Changes to a minibinder against a dihydroorotate dehydrogenase domain

The target was a dihydroorotate dehydrogenase catalytic domain-containing protein.

Target sequence: MGGVTGDALRPIAVRCVYDLYKAVKIPIIGVGGISTGRHAVEMMMAGASAVGIGTGVYSRGIDVFGKVCEEIRLWMQENGFDSLRSMVGAAHD

Starting binder: DELHVKILPDGTPVRITPAQAFAIYRRFAARHENMSLILPGEDGDDPEFIPVAELTDEQLEGYIFAFVDDPDDPN

Here is the predicted structure of the unmutated complex.
């Protein structure tokens, strides 16, 4: 229930970030339910300037963070983005 | 005050204070042993990651947090 709860709530978190981005000028961090590059892209396009990923094991699985970065990069290439900063908030365009 | 948000297990967003958001973030990071932020790198083009353990409280104060509430989190 716990881990699945985070996954189930991710679309709601994306909506919350979307609404916050319209209401505030300070950068937003989205945390919770994010474990892949696709999850990160969704949050960033909604308006998160950064995402927190807490399911990786840094001391035993540092490659997880690098792999998520690679997944984001590949998604950007496939979708015509050459700048991650330009992707932040792009759902509002 | 700043508009920090926690999403409860039933999906309800609630406003929290900066002190509450900060405490939740640190506790969440400690529970997982290993948490990083993923964000645009120095030139803004590529994603990079920074371990949360390497960030100071001052570096984090410039952000608004949107959390998903973890039922296993004692907060």
């Amino acid at each position: 229930m716990g881990g699945v709860t985070g996954d189930a709530l991710r679309p709601i978190a994306v909506r919350c970030v979307y609404d916050l981005y319209k209401a505030v000028k300070i950068p937003i961090i989205g945390v919770g339910g994010i474990s892949t590059g696709r999850h990160a892209v969704e949050m960033m396009m909604a308006g998160a300037s950064a995402v927190g990923i807490g399911t990786g094991v840094y001391s035993r699985g540092i490659d997880v963070f690098g792999k998520v970065c690679e997944e984001i990069r590949l998604w950007m290439q496939e979708n015509g983005f050459d700048s991650l900063r330009s992707m932040v908030g792009a759902a509002h365009d | 005050d700043e508009l920090h948000v926690k999403i409860l297990p039933d999906g309800t967003p609630v406003r929290i204070t900066p002190a509450q958001a900060f405490a939740i973030y640190r506790r969440f990071a400690a529970r997982h042993e290993n948490m990083s932020l993923i964000l645009p790198g120095e030139d803004g083009d590529d994603p990079e990651f920074i371990p949360v353990a390497e960030l100071t409280d001052e570096q984090l104060e410039g952000y608004i947090f949107a959390f998903v509430d973890d039922p296993d989190d004692p907060n």

Every structure and every effect on binding described here was predicted by computation, not measured.

Step 1 made the change H32L in a loop of the starting binder, which served as the first reference. The predicted effect was negative. H32 had rested against target G54 and hydrogen-bonded to its backbone. Leucine's side chain cannot make that bond, and it kept no steady hold on the target, which probably explains the loss. The change was dropped.

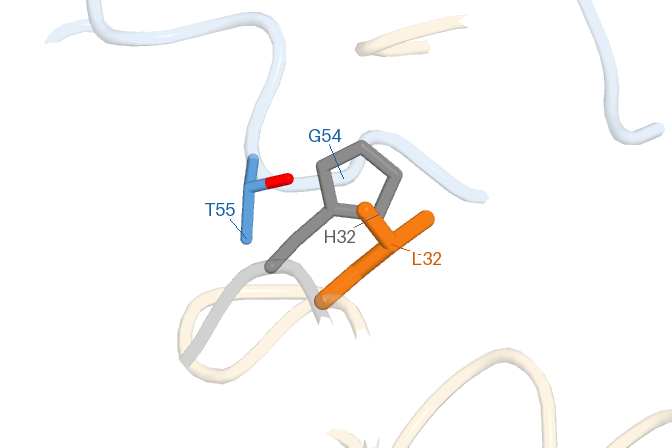
H32L near target G54 and T55, with the old side chain in gray, the new one in orange and target residues in blue. Dashes in these pictures mark polar contacts in a single prediction; the text goes by what most predictions agree on, which may be fewer bonds.

Step 2 tried S36N in binder strand 3, and computed binding went down. Asparagine kept serine's backbone hydrogen bond with target I53 and its contact with target F65, so the local contacts did not explain the result. Farther away, binder D46 lost its salt bridge to target R73, a possible cause. The reference stayed as it was.

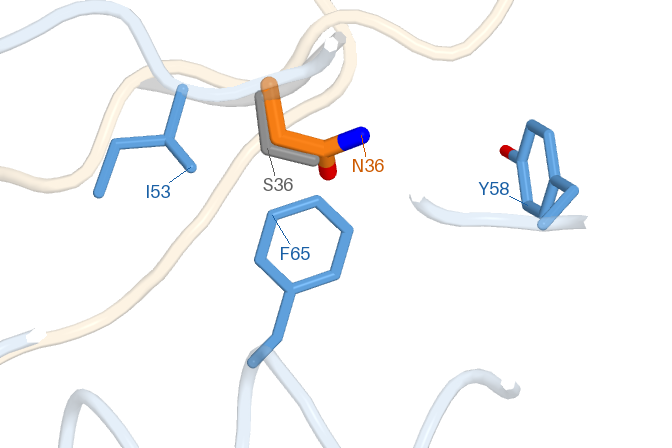
S36N with target I53, Y58 and F65.

Step 3, F65K in binder strand 5, gave a large predicted loss. The phenylalanine had lain against target I29, between binder residues that paired with the target strand through their backbones. With lysine there, the binder could not be placed reliably. A charged side chain presumably suited this nonpolar surface poorly, and it was not kept.

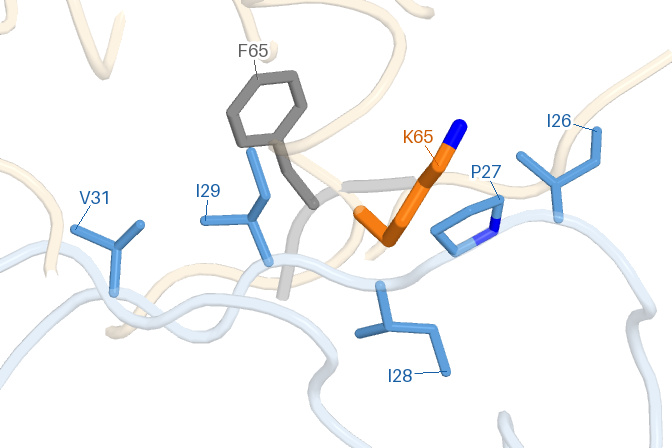
F65K laid onto the reference pose, with target I26, P27, I28, I29 and V31.

Step 4 combined F65K, V68Q and P71Y, which were predicted to impair binding severely. In the reference, binder F65 touched target I29, binder V68 met target L9, A13 and G32, and binder P71 met target T5. The variant had no dependable bound arrangement and was discarded. F65K had done as much alone, so little could be learned about its companions.

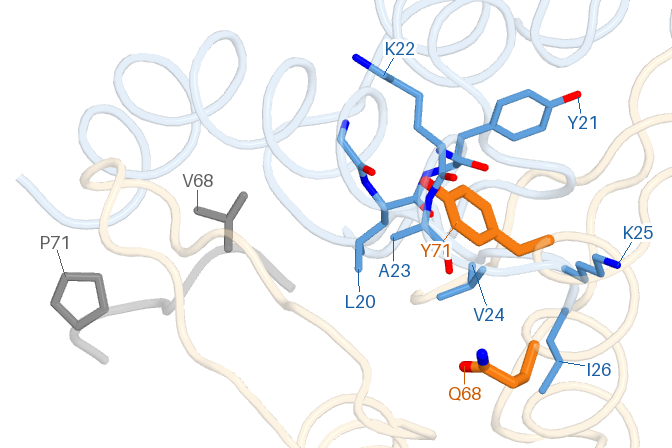
V68Q and P71Y laid onto the reference pose, with target residues D19 through I26.

Step 5 brought together S36N, I38V and V68A, and computed binding went up. All three positions kept their backbone hydrogen bonds, to target I53, V51 and V31 respectively. Binder I38 had reached target I53 and the helix residues V68 and C69, whereas the shorter valine sat against the strand residues V51 and I53. Binder A68 still touched target G32 but gave up L9 and A13. Elsewhere, binder P13, F49 and I64 gained contacts with target C16, V68 and L20 respectively, while a few others lapsed, including that of binder H32 with target G54.

Smaller side chains may have let the binder settle differently, but no single change could be credited. All three were carried into the new reference, including S36N, which had been unfavorable alone.

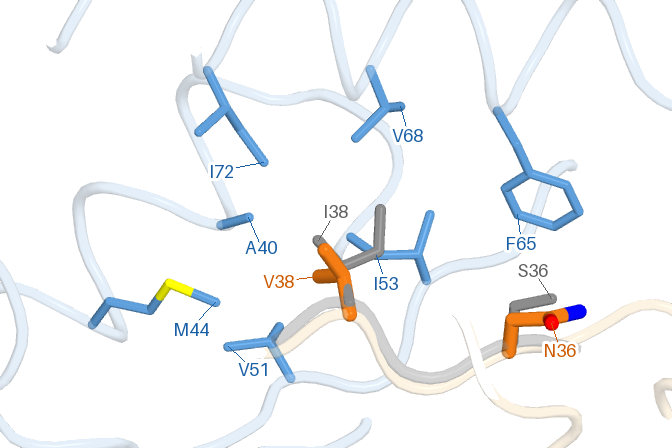
I38V and S36N with target A40, M44, V51, I53, F65, V68 and I72.

Step 6 placed L55H in a binder loop, with a negative predicted effect. Neither residue made steady contact with the target. Binder P13 lost target C16, although binder L37 and I64 picked up target A50 and V24. The effect may have been indirect, through the binder's own packing, but the contacts did not settle this. Leucine was retained.

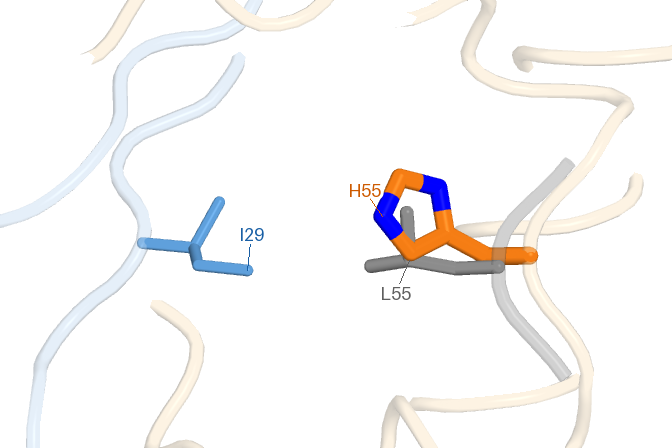
L55H with target I29.

Step 7 tested H32Q, and computed binding stayed about level. Binder H32 no longer had a steady target contact in this reference, and glutamine made none either. Unlike in step 1, there was apparently no interaction to lose. The reference was unchanged.

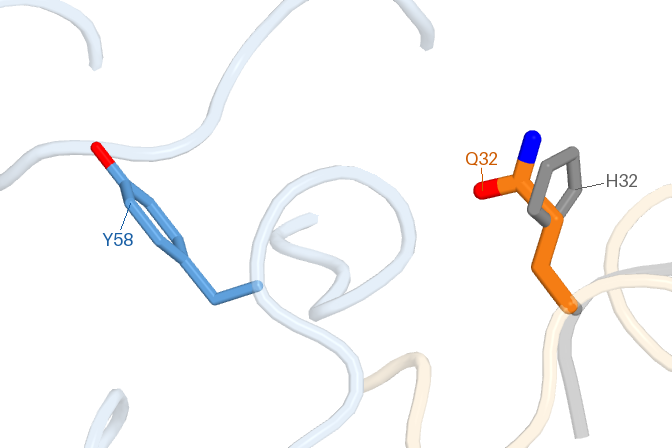
H32Q with target Y58.

Step 8, V5I in binder strand 1, had an essentially neutral predicted effect. Both side chains lay against C16 and L20 on a target helix. The extra carbon found no new partner, and valine stayed.

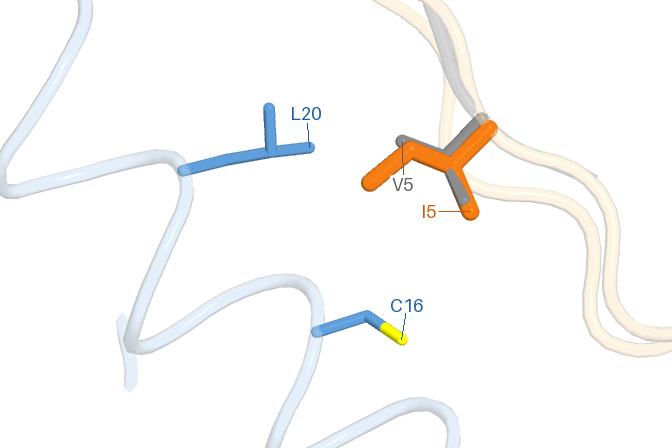
V5I with target C16 and L20.

Step 9 introduced L37I in binder strand 3, and computed binding fell sharply. Leucine had touched target I29, while the isoleucine variant had no reliable position on the target. The two residues are equally large and both nonpolar, but isoleucine branches next to the backbone, so shape was the likely problem. The change was rejected.

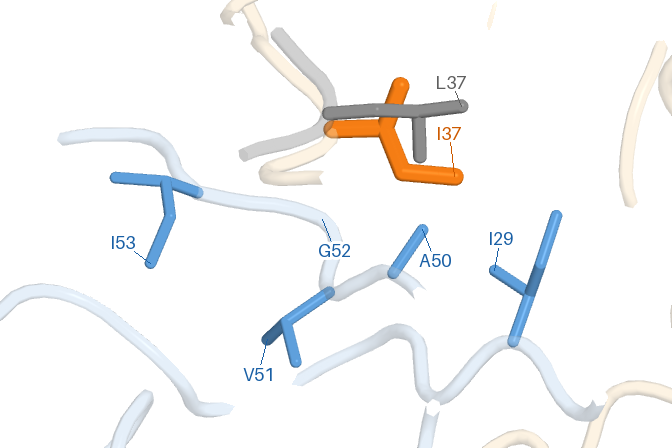
L37I laid onto the reference pose, with target I29, A50, V51, G52 and I53.

Step 10 applied F28R, I64A and A66V together, leaving predicted binding about the same. Binder F28 had covered target V31 and G32, which arginine only grazed. Alanine at binder position 64 kept the backbone bonds to target P27 and I29 and the contact with I26, but no longer reached L20. Binder V66 added side-chain contacts with target A13, C16 and V17. Packing gained at one site may have offset packing lost at the others. The set was not adopted.

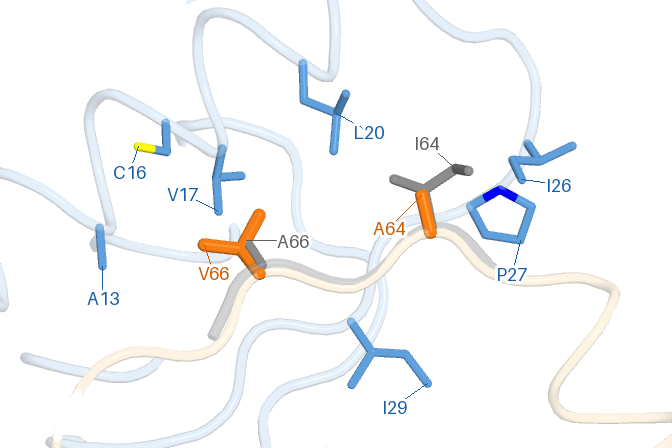
A66V and I64A with target A13, C16, V17, L20, I26, P27 and I29.

Step 11 took A66V alone, and it was predicted to improve binding. Alanine had contributed only backbone hydrogen bonds, to target I29 and V31. Valine preserved them and reached A13 and V17 on the target helix, while binder I64 gained a contact with target V24. Valine suits a strand, and it probably filled nonpolar space that alanine had left open. The result also suggested that F28R and I64A had jointly been a cost in step 10. This variant became the reference.

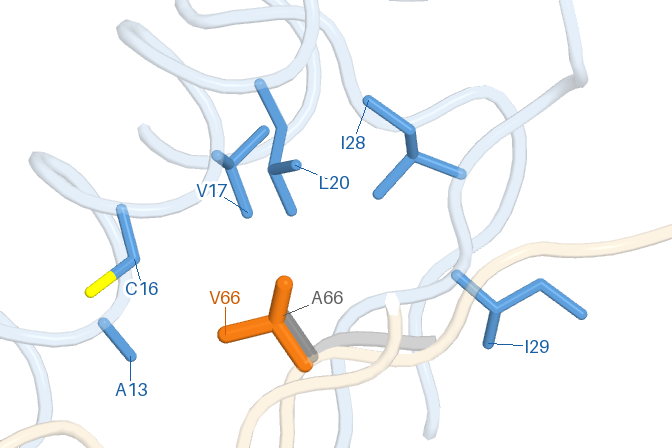
A66V with target A13, C16, V17, L20, I28 and I29.

Step 12 combined P13N, E42D and V66Q, and the predicted effect was strongly negative. Binder P13 had rested on target C16, which asparagine scarcely reached. Binder position 42 only brushed target R85 with either acid. Binder Q66 kept the backbone bonds and lay against target A13, C16 and V17, putting a polar amide in nonpolar surroundings. That was a plausible cost, though it was not isolated. Binder G44 also lost its backbone bond to target L84. None of the changes was kept.

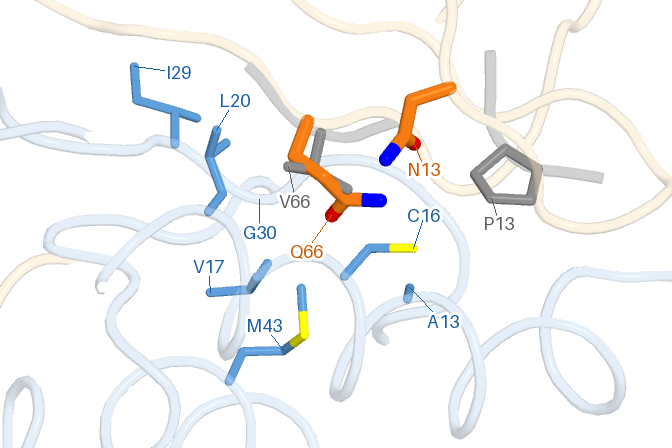
V66Q and P13N with target A13, C16, V17, L20, I29, G30 and M43.

Step 13, F67Q in binder strand 5, produced a predicted loss. The ring had packed against target V31, and glutamine hardly touched it. Binder F28 and A68 also lost contact with target G32, suggesting that the ring helped seat its neighbors. Phenylalanine remained.

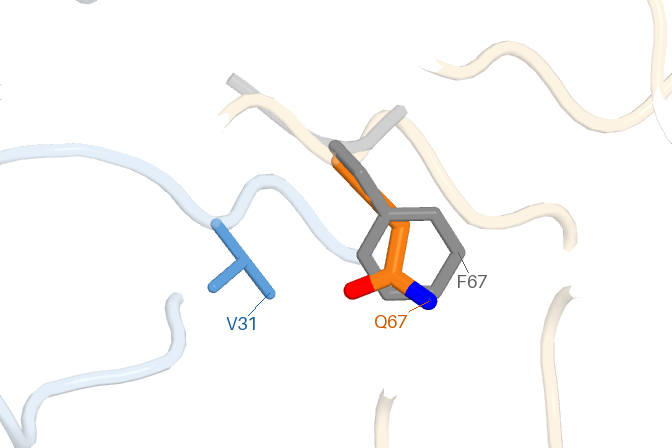
F67Q with target V31.

Step 14 restored a starting residue with V38I, and computed binding hardly moved. Isoleucine traded side-chain contact with target V51 for target V68 and C69, keeping I53 and the backbone bond to V51. Binder F49 in turn lost target V68. Either branched residue seemed acceptable, which made I38V an unlikely sole source of the gain in step 5. The reference kept valine.

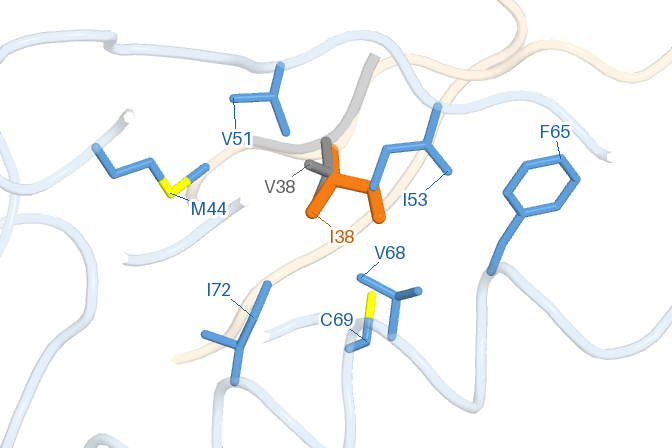
V38I with target M44, V51, I53, F65, V68, C69 and I72.

Step 15 tried L3Q near the binder's N terminus, with no clear predicted effect. Leucine had touched target L20 and V24 in the starting design, but by now only skimmed L20, as did glutamine. So marginal a contact probably left little at stake. The change was not carried forward.

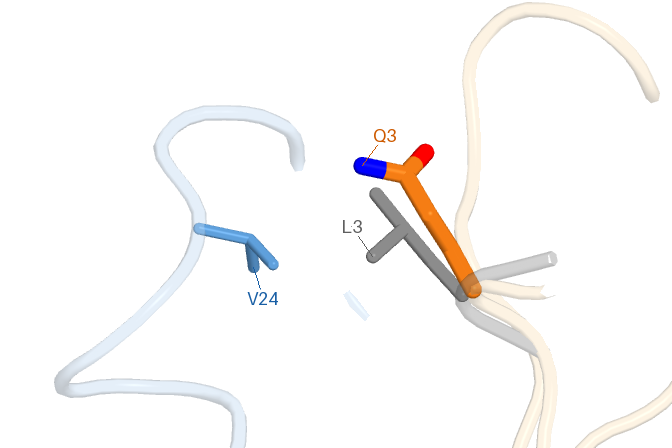
L3Q with target V24.

Step 16 made the changes V5A, G62H and V66F, and computed binding dropped steeply. Binder V5 had only lightly touched target C16 and L20, as binder G62 had target I26 and P27, whereas binder V66 had fitted against target A13 and V17. No trustworthy complex emerged for the variant. Phenylalanine may have been too bulky for the space beside the target helix, but the other changes could not be excluded. The reference stood.

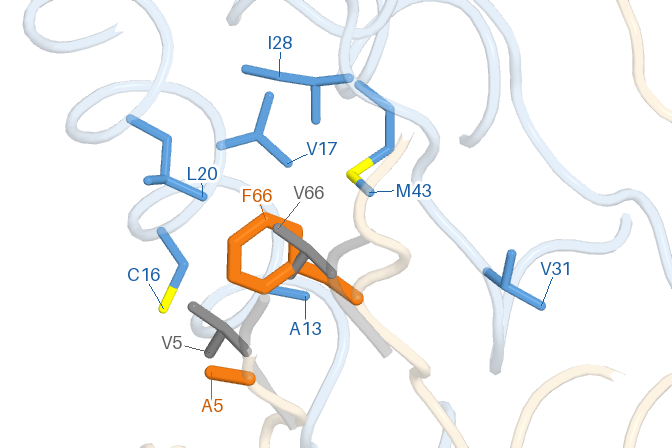
V66F and V5A laid onto the reference pose, with target A13, C16, V17, L20, I28, V31 and M43.

Step 17 joined L8D, L39P and I64V, for a large predicted loss. Binder position 8 stayed at the fringe of target L9, and position 39 still touched target A50. Binder V64 kept its backbone bonds and target I26 but lost V24. The binder shifted on the target, its M35 leaving target I53 and G54 and its F28 leaving target G32. Proline lacks a backbone NH and restricts the chain, so it may have distorted strand 3, though it was not tested alone. The variant was set aside.

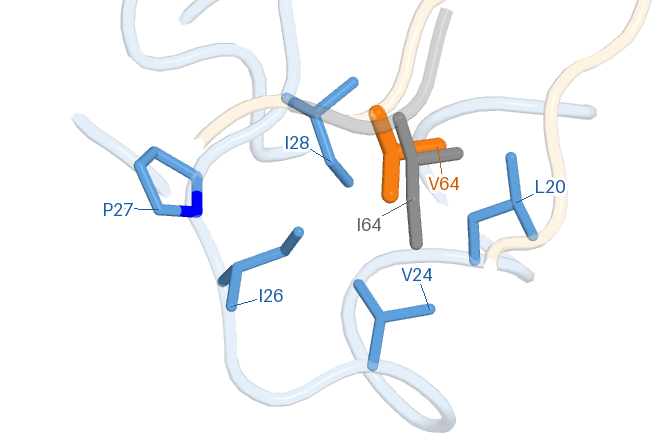
I64V with target L20, V24, I26, P27 and I28.

The best design was the reference from step 11, carrying S36N, I38V, A66V and V68A. It showed a large predicted gain over the start, and its interface was modelled with confidence.

Final binder: DELHVKILPDGTPVRITPAQAFAIYRRFAARHENMNLVLPGEDGDDPEFIPVAELTDEQLEGYIFVFADDPDDPN

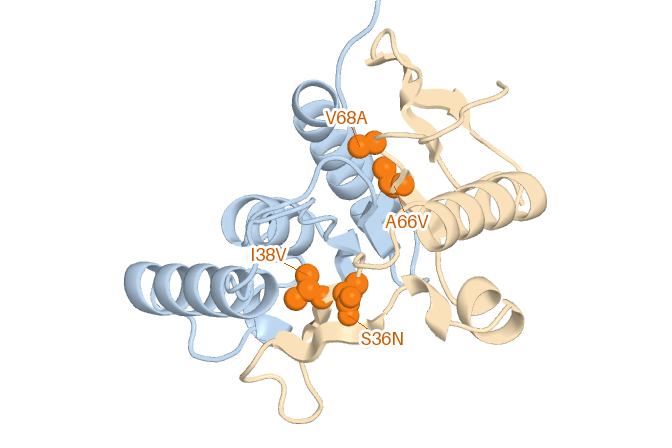
The final complex, with the target in pale blue, the binder in pale orange and the side chains that differ from the start as orange spheres.

Overall, the predictions favored a binder that paired its strands with the target's and covered the adjoining surface with nonpolar side chains. Binder positions 64, 66 and 68 made backbone hydrogen bonds to target P27, I29 and V31, and positions 36 and 38 did so with target I53 and V51. Valine at binder position 66, reaching target A13 and V17, was the only change shown to give a predicted gain by itself. The predictions also preferred phenylalanine at binder positions 65 and 67 and leucine at 37, and accepted valine or isoleucine at 38. Support for binder N36 and A68, and for keeping F28 and I64, came only from combined changes. Binder P40, P47 and F49 supplied further packing and D46 a salt bridge to target R73, but none of these was varied.

The predictions argued against charged or polar replacements for the rings at binder positions 65 and 67, branching next to the backbone at 37, and histidine at 55. They also disfavored leucine at 32 while the histidine there was bonded to the target. Less certainly, since each came with other changes, they disfavored a polar or bulky residue at 66 and proline at 39.